The target was a DUF1330 domain-containing protein from Gammaproteobacteria.

Target sequence: MAAYAIVDVHIFDIADYLDYQQALGPLLREAGARYLARGGEFEVFAGHMQPERLIILEFPSHDRLRQFFQGDDYQALLPQQEACCRACVIGVSGLPEPTLP

Starting nanobody, numbered sequentially: EVQLVESGGGLVQPGGSLRLSCAASGRIFNVEFMGWYRQAPGKGRELVAGIFIPTNTKGYADSVKGRFTISRDNAKNTLYLQMNSLRPEDTAVYYCAFIFDFDGWPADEPRIYWGQGTLVTVSS

Computed backbone of the complex, before any changes:
Amino acid sequence: MAAYAIVDVHIFDIADYLDYQQALGPLLREAGARYLARGGEFEVFAGHMQPERLIILEFPSHDRLRQFFQGDDYQALLPQQEACCRACVIGVSGLPEPTLP
Amino acid sequence: EVQLVESGGGLVQPGGSLRLSCAASGRIFNVEFMGWYRQAPGKGRELVAGIFIPTNTKGYADSVKGRFTISRDNAKNTLYLQMNSLRPEDTAVYYCAFIFDFDGWPADEPRIYWGQGTLVTVSS
């Protein structure tokens, strides 16, 4: 079953963020992740959430998602990430593939 | 393929103004970021100003804040850099750059496209 990383990013250094993105991209690709949304327009229809830049990543499984975010390669990027932005990252398991009636 | 063409560079006295333009043509889907970079002689290329798309979040290098303004014209696919209160240290070749979403881009093509550059010289 697929799993999803939901990310909200507040960027305070655009140049460093671009460098971080370039370092992050190959690691995501090797983990089998793909972007479902990356910095698209958003609307808050209810509640008090104040997102800034929303990202949704699909991973092949929750285990693969966990291995990526707990893995040495991602952890090694955290100082670079923290120099450019604040990120909230949550992982959630997807539903089983639906069967059509 | 994307083609970026910069214009508006030239020779100007300190305190003067220039407006750079970058016209984009070709395949311009999935653009995530548009920016102006510069490279002075003997120095590395540095980001001067940029815009994230679609939110239009802008950022500037500290050395140009308050003097430079980045903007874009969606109808013409054109990126601008208004440079005011120019100083000799602003002398450089200025490059336009577009960054595309990697997921929609072939692995053997660059995610970033550069123009050929336009020279800005600030000298009395």
């Amino acid at each position: 079953m697929a799993a999803y990383a939901i990310v909200d990013v507040h960027i305070f250094d655009i140049a460093d963020y671009l460098d971080y993105q370039q370092a992050l991209g190959p690691l995501l690709r090797e983990a089998g992740a793909r972007y479902l949304a990356r910095g698209g327009e958003f609307e808050v229809f209810a509640g008090h959430m104040q997102p800034e830049r929303l990202i949704i990543l699909e991973f092949p499984s929750h285990d693969r998602l966990r291995q990526f975010f707990q893995g040495d390669d991602y952890q090694a990027l955290l100082p670079q990430q923290e120099a450019c932005c604040r990120a909230c990252v949550i992982g959630v398991s997807g539903l089983p593939e639906p069967t059509l009636p | 393929e994307v083609q970026l063409v910069e214009s508006g560079g030239g020779l100007v006295q300190p305190g003067g103004s220039l407006r750079l333009s970058c016209a984009a043509s070709g395949r311009i889907f999935n653009v995530e970021f548009m920016g102006w970079y510069r490279q002075a002689p003997g120095k590395g290329r540095e980001l001067v100003a940029g815009i994230f798309i679609p939110t239009n979040t802008k950022g500037y290098a500290d050395s140009v804040k308050g003097r430079f303004t980045i903007s874009r014209d969606n109808a013409k696919n054109t990126l601008y850099l208004q440079m005011n209160s120019l100083r000799p240290e602003d002398t450089a070749v200025y490059y336009c750059a577009f960054i595309f979403d990697f997921d929609g881009w072939p692995a053997d093509e660059p995610r970033i496209y550069w123009g050929q550059g336009t020279l800005v010289t600030v000298s009395s």

All structures and binding outcomes here were predicted by computer, and none was measured.

## Mutant 1: A107P

Predicted binding deteriorated after the CDR3 replacement A107P. The alanine had grazed target R29, whereas the mutant could not be placed confidently. Proline may have restricted the loop unfavorably.

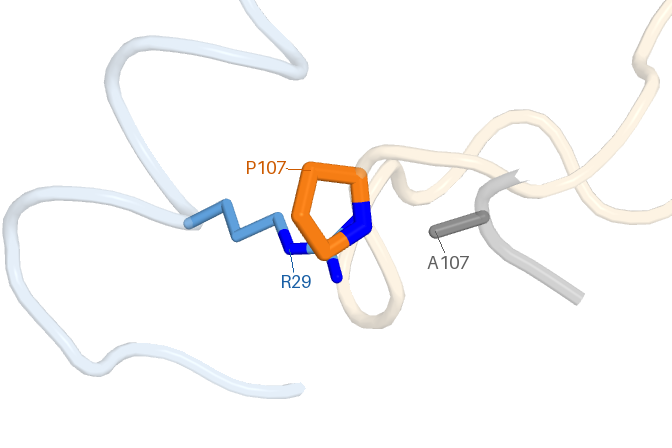
A107P overlaid on the earlier pose near R29, with the old side chain gray, the new one orange and target residues blue. The close-ups each come from a single predicted structure, whose polar contacts are dashed; the text goes by what most predictions agree on, which may be fewer bonds.

## Mutant 2: D103N

Given D103N in CDR3, the model expected essentially unaltered binding. Packing against target Y35 loosened, while binder W105 reached target G32. The charge at 103 seemed dispensable, and the starting design remained the incumbent.

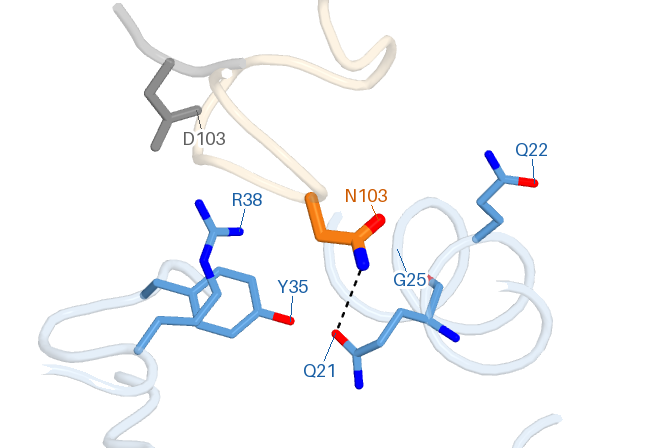
D103N near target Y35 and R38, with the old binder overlaid on the new pose.

## Mutant 3: P54A

Under P54A in CDR2, predicted affinity rose sharply. Proline had rested on target loop residues G40 and E41. Alanine kept only G40, and binder F102 gained contact with target R38. A smaller, less constrained residue may have let CDR2 settle better. This mutant became the incumbent.

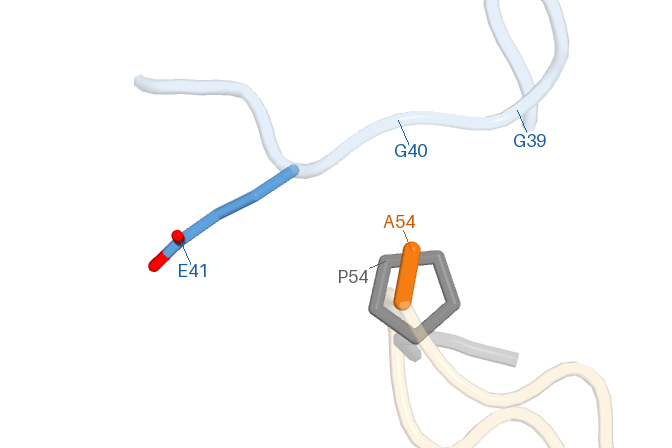
P54A beside target G39, G40 and E41.

## Mutant 4: T55Y and W105Y

Combining T55Y in CDR2 with W105Y in CDR3 gave a much worse predicted binder. T55 had skimmed target G39 to E41, and W105 had lain against target R34. No reliable pose emerged, so neither replacement could be singled out.

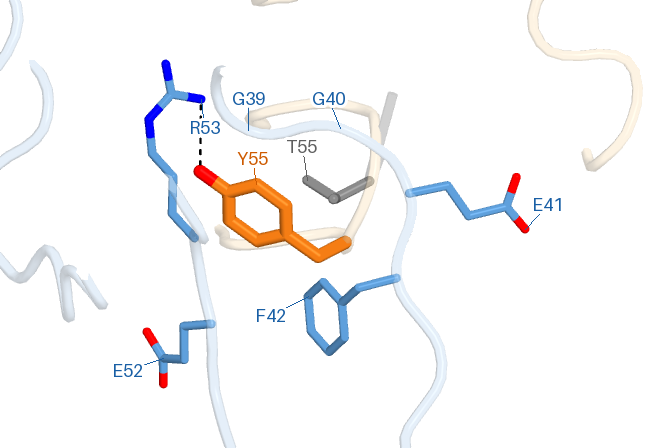
T55Y near target G39 to F42, E52 and R53.

## Mutant 5: T55S

By the model's reckoning, T55S bound more weakly than the incumbent. Serine lost threonine's light contact with target G39 to E41, although binder E32 now packed against target R38. The shortened side chain apparently no longer reached the loop.

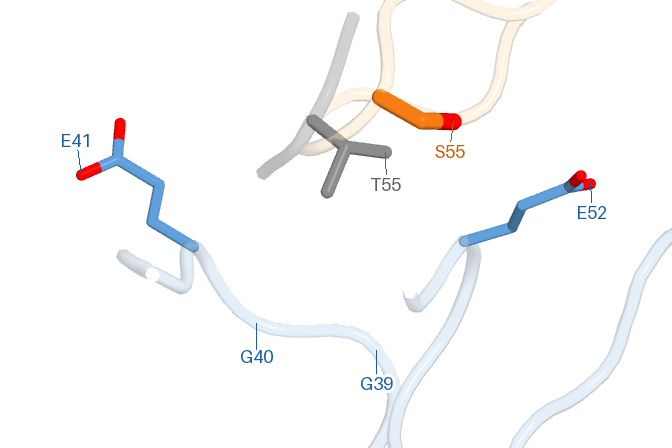
T55S near target G39, G40, E41 and E52.

## Mutant 6: T57I

With T57I in CDR2, the modelled hold on the target was stronger. Threonine had only brushed target I14 and E52, whereas isoleucine packed against E52. Its larger nonpolar surface plausibly outweighed the loss of contact between binder F102 and target R38. T57I joined P54A in the incumbent.

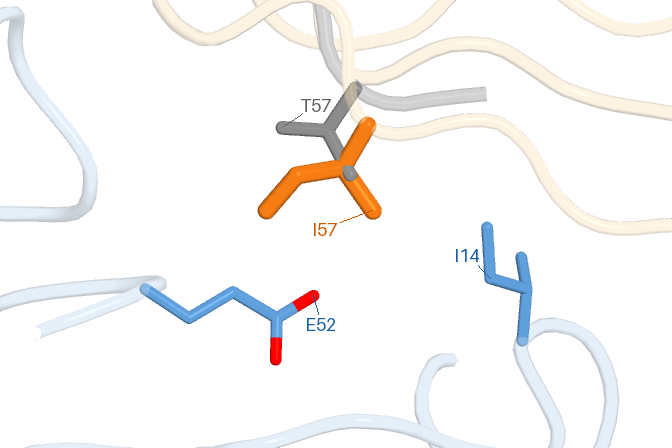
T57I near target I14 and E52.

## Mutant 7: G59N

Computed binding deteriorated greatly after G59N in CDR2. Glycine had lain just against target I14. Asparagine hydrogen-bonded to the backbone of target I11, but the pose shifted. Despite new contacts elsewhere, binder F33, L47 and F52 lost target L18, A15 and Y17, respectively. The added side chain probably disturbed the fit against this helix.

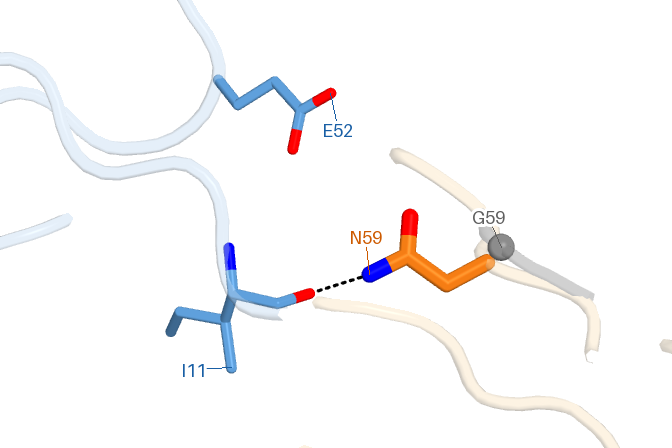
G59N near target I11 and E52, with the old binder overlaid on the new pose.

## Mutant 8: E32Y and G104P

Given E32Y in CDR1 and G104P in CDR3, the model expected greatly diminished binding. Tyrosine packed against target R53 but could not retain glutamate's salt bridge to target R38. Position 104, previously free of steady contact, formed a backbone hydrogen bond with target Y35, and binder P106 met target G25, L28 and R29. The lost charge pair was a plausible cause, though not isolated.

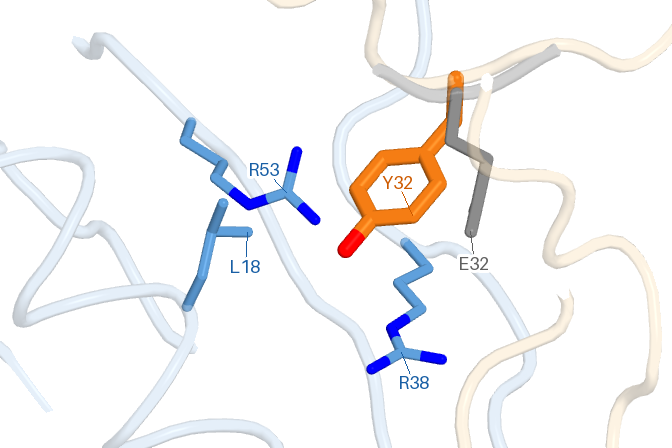
E32Y near target L18, R38 and R53.

## Mutant 9: F52R and D108I

Under F52R in CDR2 and D108I in CDR3, predicted affinity fell steeply. F52 had nestled among target I11, I14, Y17, L18 and R53, while D108 had paired with target R29. The mutant had no dependable pose. Either charging a largely nonpolar site or removing the salt bridge could have been responsible.

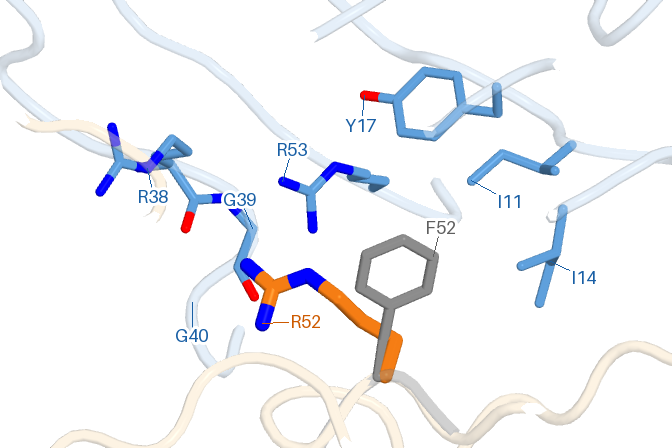
F52R overlaid on the earlier pose near target I11, I14, Y17 and R53.

## Mutant 10: F33V

The CDR1 replacement F33V gave a worse predicted binder. Phenylalanine had covered target I14 and L18, but valine scarcely reached L18, and binder F52 lost that residue too. Valine was apparently too small to sustain the hydrophobic cluster.

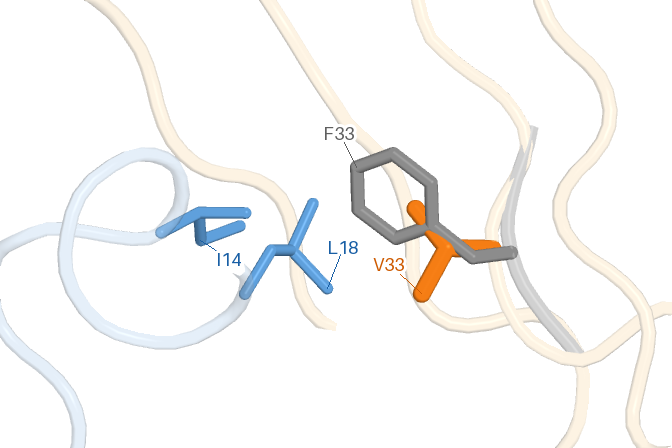
F33V near target I14 and L18.

## Mutant 11: E32I and G50E

By the model's reckoning, E32I with the CDR2 replacement G50E bound far more weakly than the incumbent. Position 32 exchanged its salt bridge to target R38 for packing against Y17, and position 50 lost its slight contact with target I14. The pose moved, parting binder F33 from target L18 and binder L47 from I14 and A15. Lost charge pairing and crowding were both possible causes.

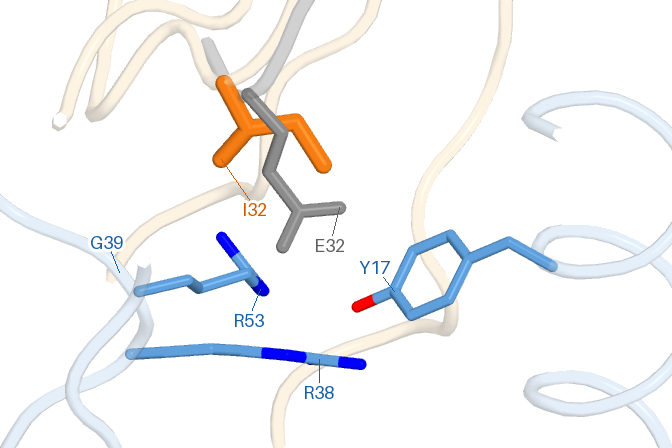
E32I near target Y17, R38 and R53, with the old binder overlaid on the new pose.

## Mutant 12: T55E and D101A

With T55E and the CDR3 replacement D101A, the modelled hold was about the same. T55 had been resting on target F42. Glutamate instead packed against target G39 and R53, hydrogen-bonded to the G40 backbone and formed a salt bridge with R53. Meanwhile, A101 gave up aspartate's salt bridge to target R38. Gain and loss may have cancelled, and the incumbent stayed.

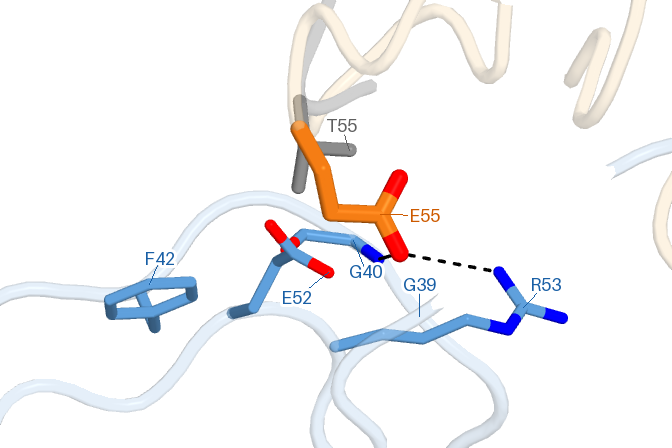
T55E near target G39, G40, F42 and R53.

## Mutant 13: G59M

Predicted binding deteriorated after G59M. Methionine reached target F12, where glycine had only grazed I14, but binder F33, L47 and F52 lost the same helix contacts as with G59N. Polar and nonpolar side chains thus caused similar disruption, suggesting a lack of room.

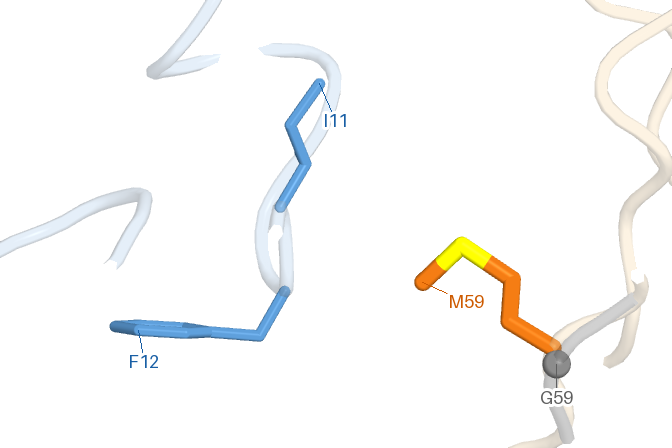
G59M near target I11 and F12, with the old binder overlaid on the new pose.

## Mutant 14: T55E and W105Y

Given T55E and W105Y, the model expected improved binding. E55 again left target F42 to engage the G40 backbone and R53, while position 105 lost its faint contact with target R29. CDR3 rearranged: D101 lost its salt bridge to target R38, A107 made a backbone hydrogen bond to that arginine, and D108 packed against target Y35. Acid at 55 suited the nearby arginine, but neither replacement was tested alone. Both entered the incumbent.

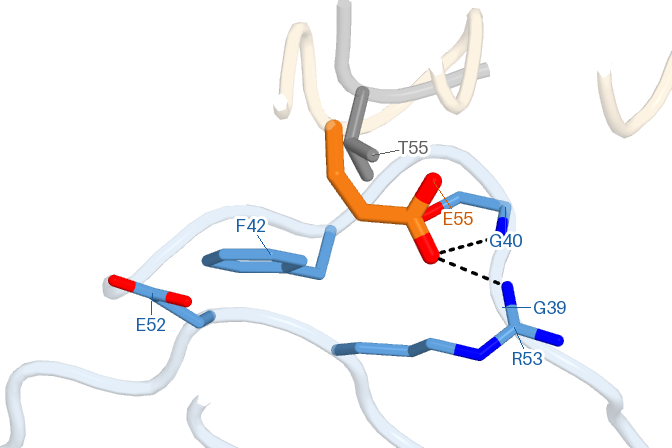
T55E beside target G39, G40, E52 and R53.

## Mutant 15: M34K

Under M34K in CDR1, predicted affinity dropped sharply. Neither side chain held steady contact with the target, yet the pose shifted and binder A107 and D108 lost contacts with target R38, R29 and Y35. Position 34 usually faces the nanobody core, where a charge could have unsettled the loops.

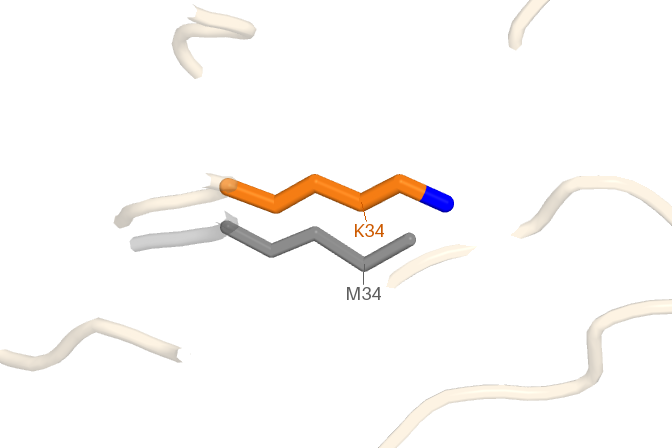
Close-up of binder M34K, with no target residue near enough to draw.

## Mutant 16: E32N and P110D

E32N with the CDR3 replacement P110D gave a much worse predicted binder. N32 traded salt bridges to target R38 and R53 for a hydrogen bond to the R38 backbone. D110 paired with R38, where proline had packed, and binder D101 did so too, but binder E109 lost its bridge to target R29. Acids elsewhere apparently did not compensate.

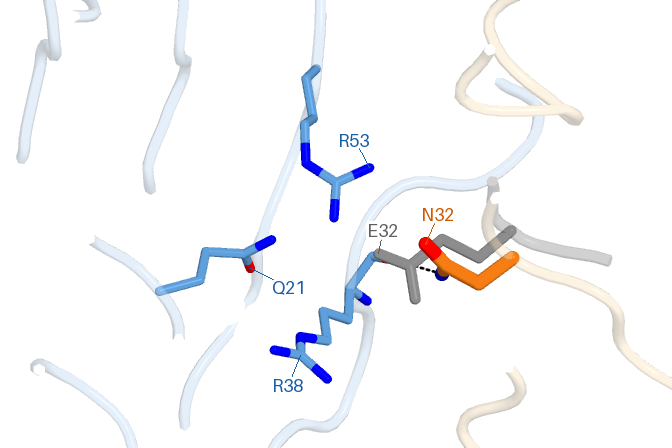
E32N near target Q21, R38 and R53.

## Mutant 17: E32N and K58I

By the model's reckoning, E32N with K58I in CDR2 was far weaker than the incumbent. N32 only brushed target R38 and R53, without salt bridges, while I58 skimmed target I14 just as lysine had. Suspicion therefore fell mainly on position 32.

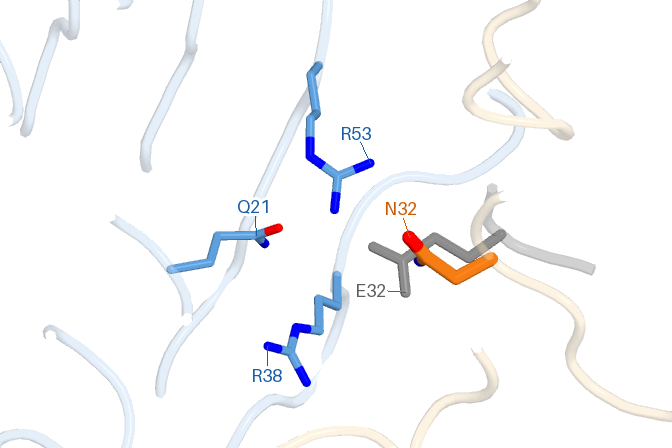
E32N beside target R38 and R53.

## Mutant 18: K58R and D101E

With K58R and D101E, the modelled hold was weaker. Position 58 still grazed target I14, position 101 lost its slight contact with target R38, and binder D108 left target Y35. Both replacements preserved charge, and these modest changes did not clearly explain the decline.

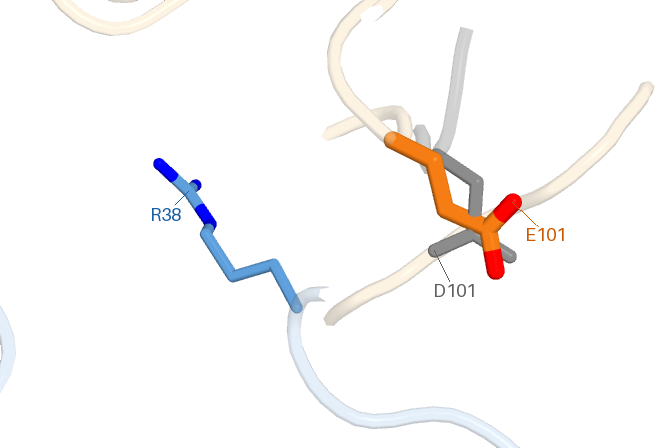
D101E near target R38.

## Mutant 19: E32N

Predicted binding deteriorated greatly after E32N alone. Asparagine hydrogen-bonded to the backbone of target R38 but lost the salt bridges to R38 and R53. CDR3 gained contacts with target G25, R34 and the Y35 backbone, while A107, D108 and E109 lost interactions with R38, Y35 and R29, respectively. E32N was thus sufficient for a large loss, most likely through removal of the charge.

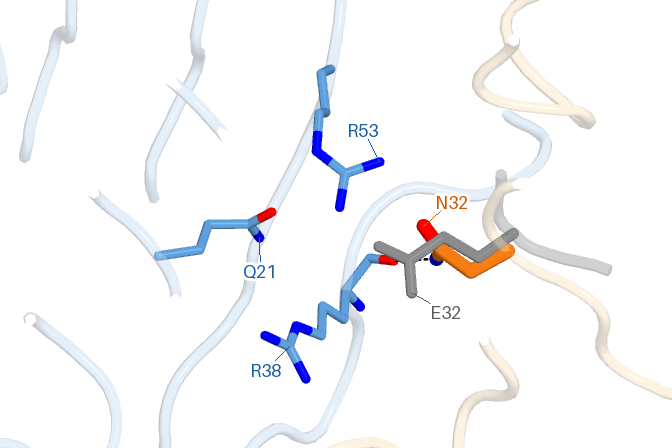
E32N with target Q21, R38 and R53.

## What the predictions favored

Mutant 14, carrying P54A, T55E, T57I and W105Y, was the best design. It was predicted to bind far better than the starting nanobody, with moderate confidence in its interface.

Final sequence: EVQLVESGGGLVQPGGSLRLSCAASGRIFNVEFMGWYRQAPGKGRELVAGIFIAENIKGYADSVKGRFTISRDNAKNTLYLQMNSLRPEDTAVYYCAFIFDFDGYPADEPRIYWGQGTLVTVSS

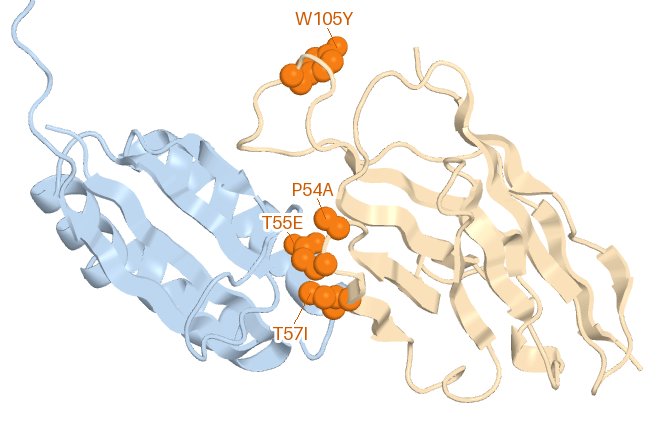
The final complex, with the target pale blue, the binder pale orange and the replaced side chains as orange spheres.

The predictions favored nonpolar cover for the target helix bearing I14, A15, Y17 and L18, supplied by binder F33, L47 and F52. They also favored acids facing the target's arginines: E32 against R38 and R53, E55 against R53, and D108 and E109 against R29. Of these, only E32 was tested alone, and every mutant that replaced it fared far worse. Alanine at binder position 54 suited the target loop at G40, and isoleucine at 57 suited target E52.

The changes to avoid were neutralizing binder E32, shrinking F33 or the side chain at 55, adding bulk at G59, charging M34 and placing proline at 107. New contacts seldom paid when they came at the expense of the helix packing or the salt bridges of E32.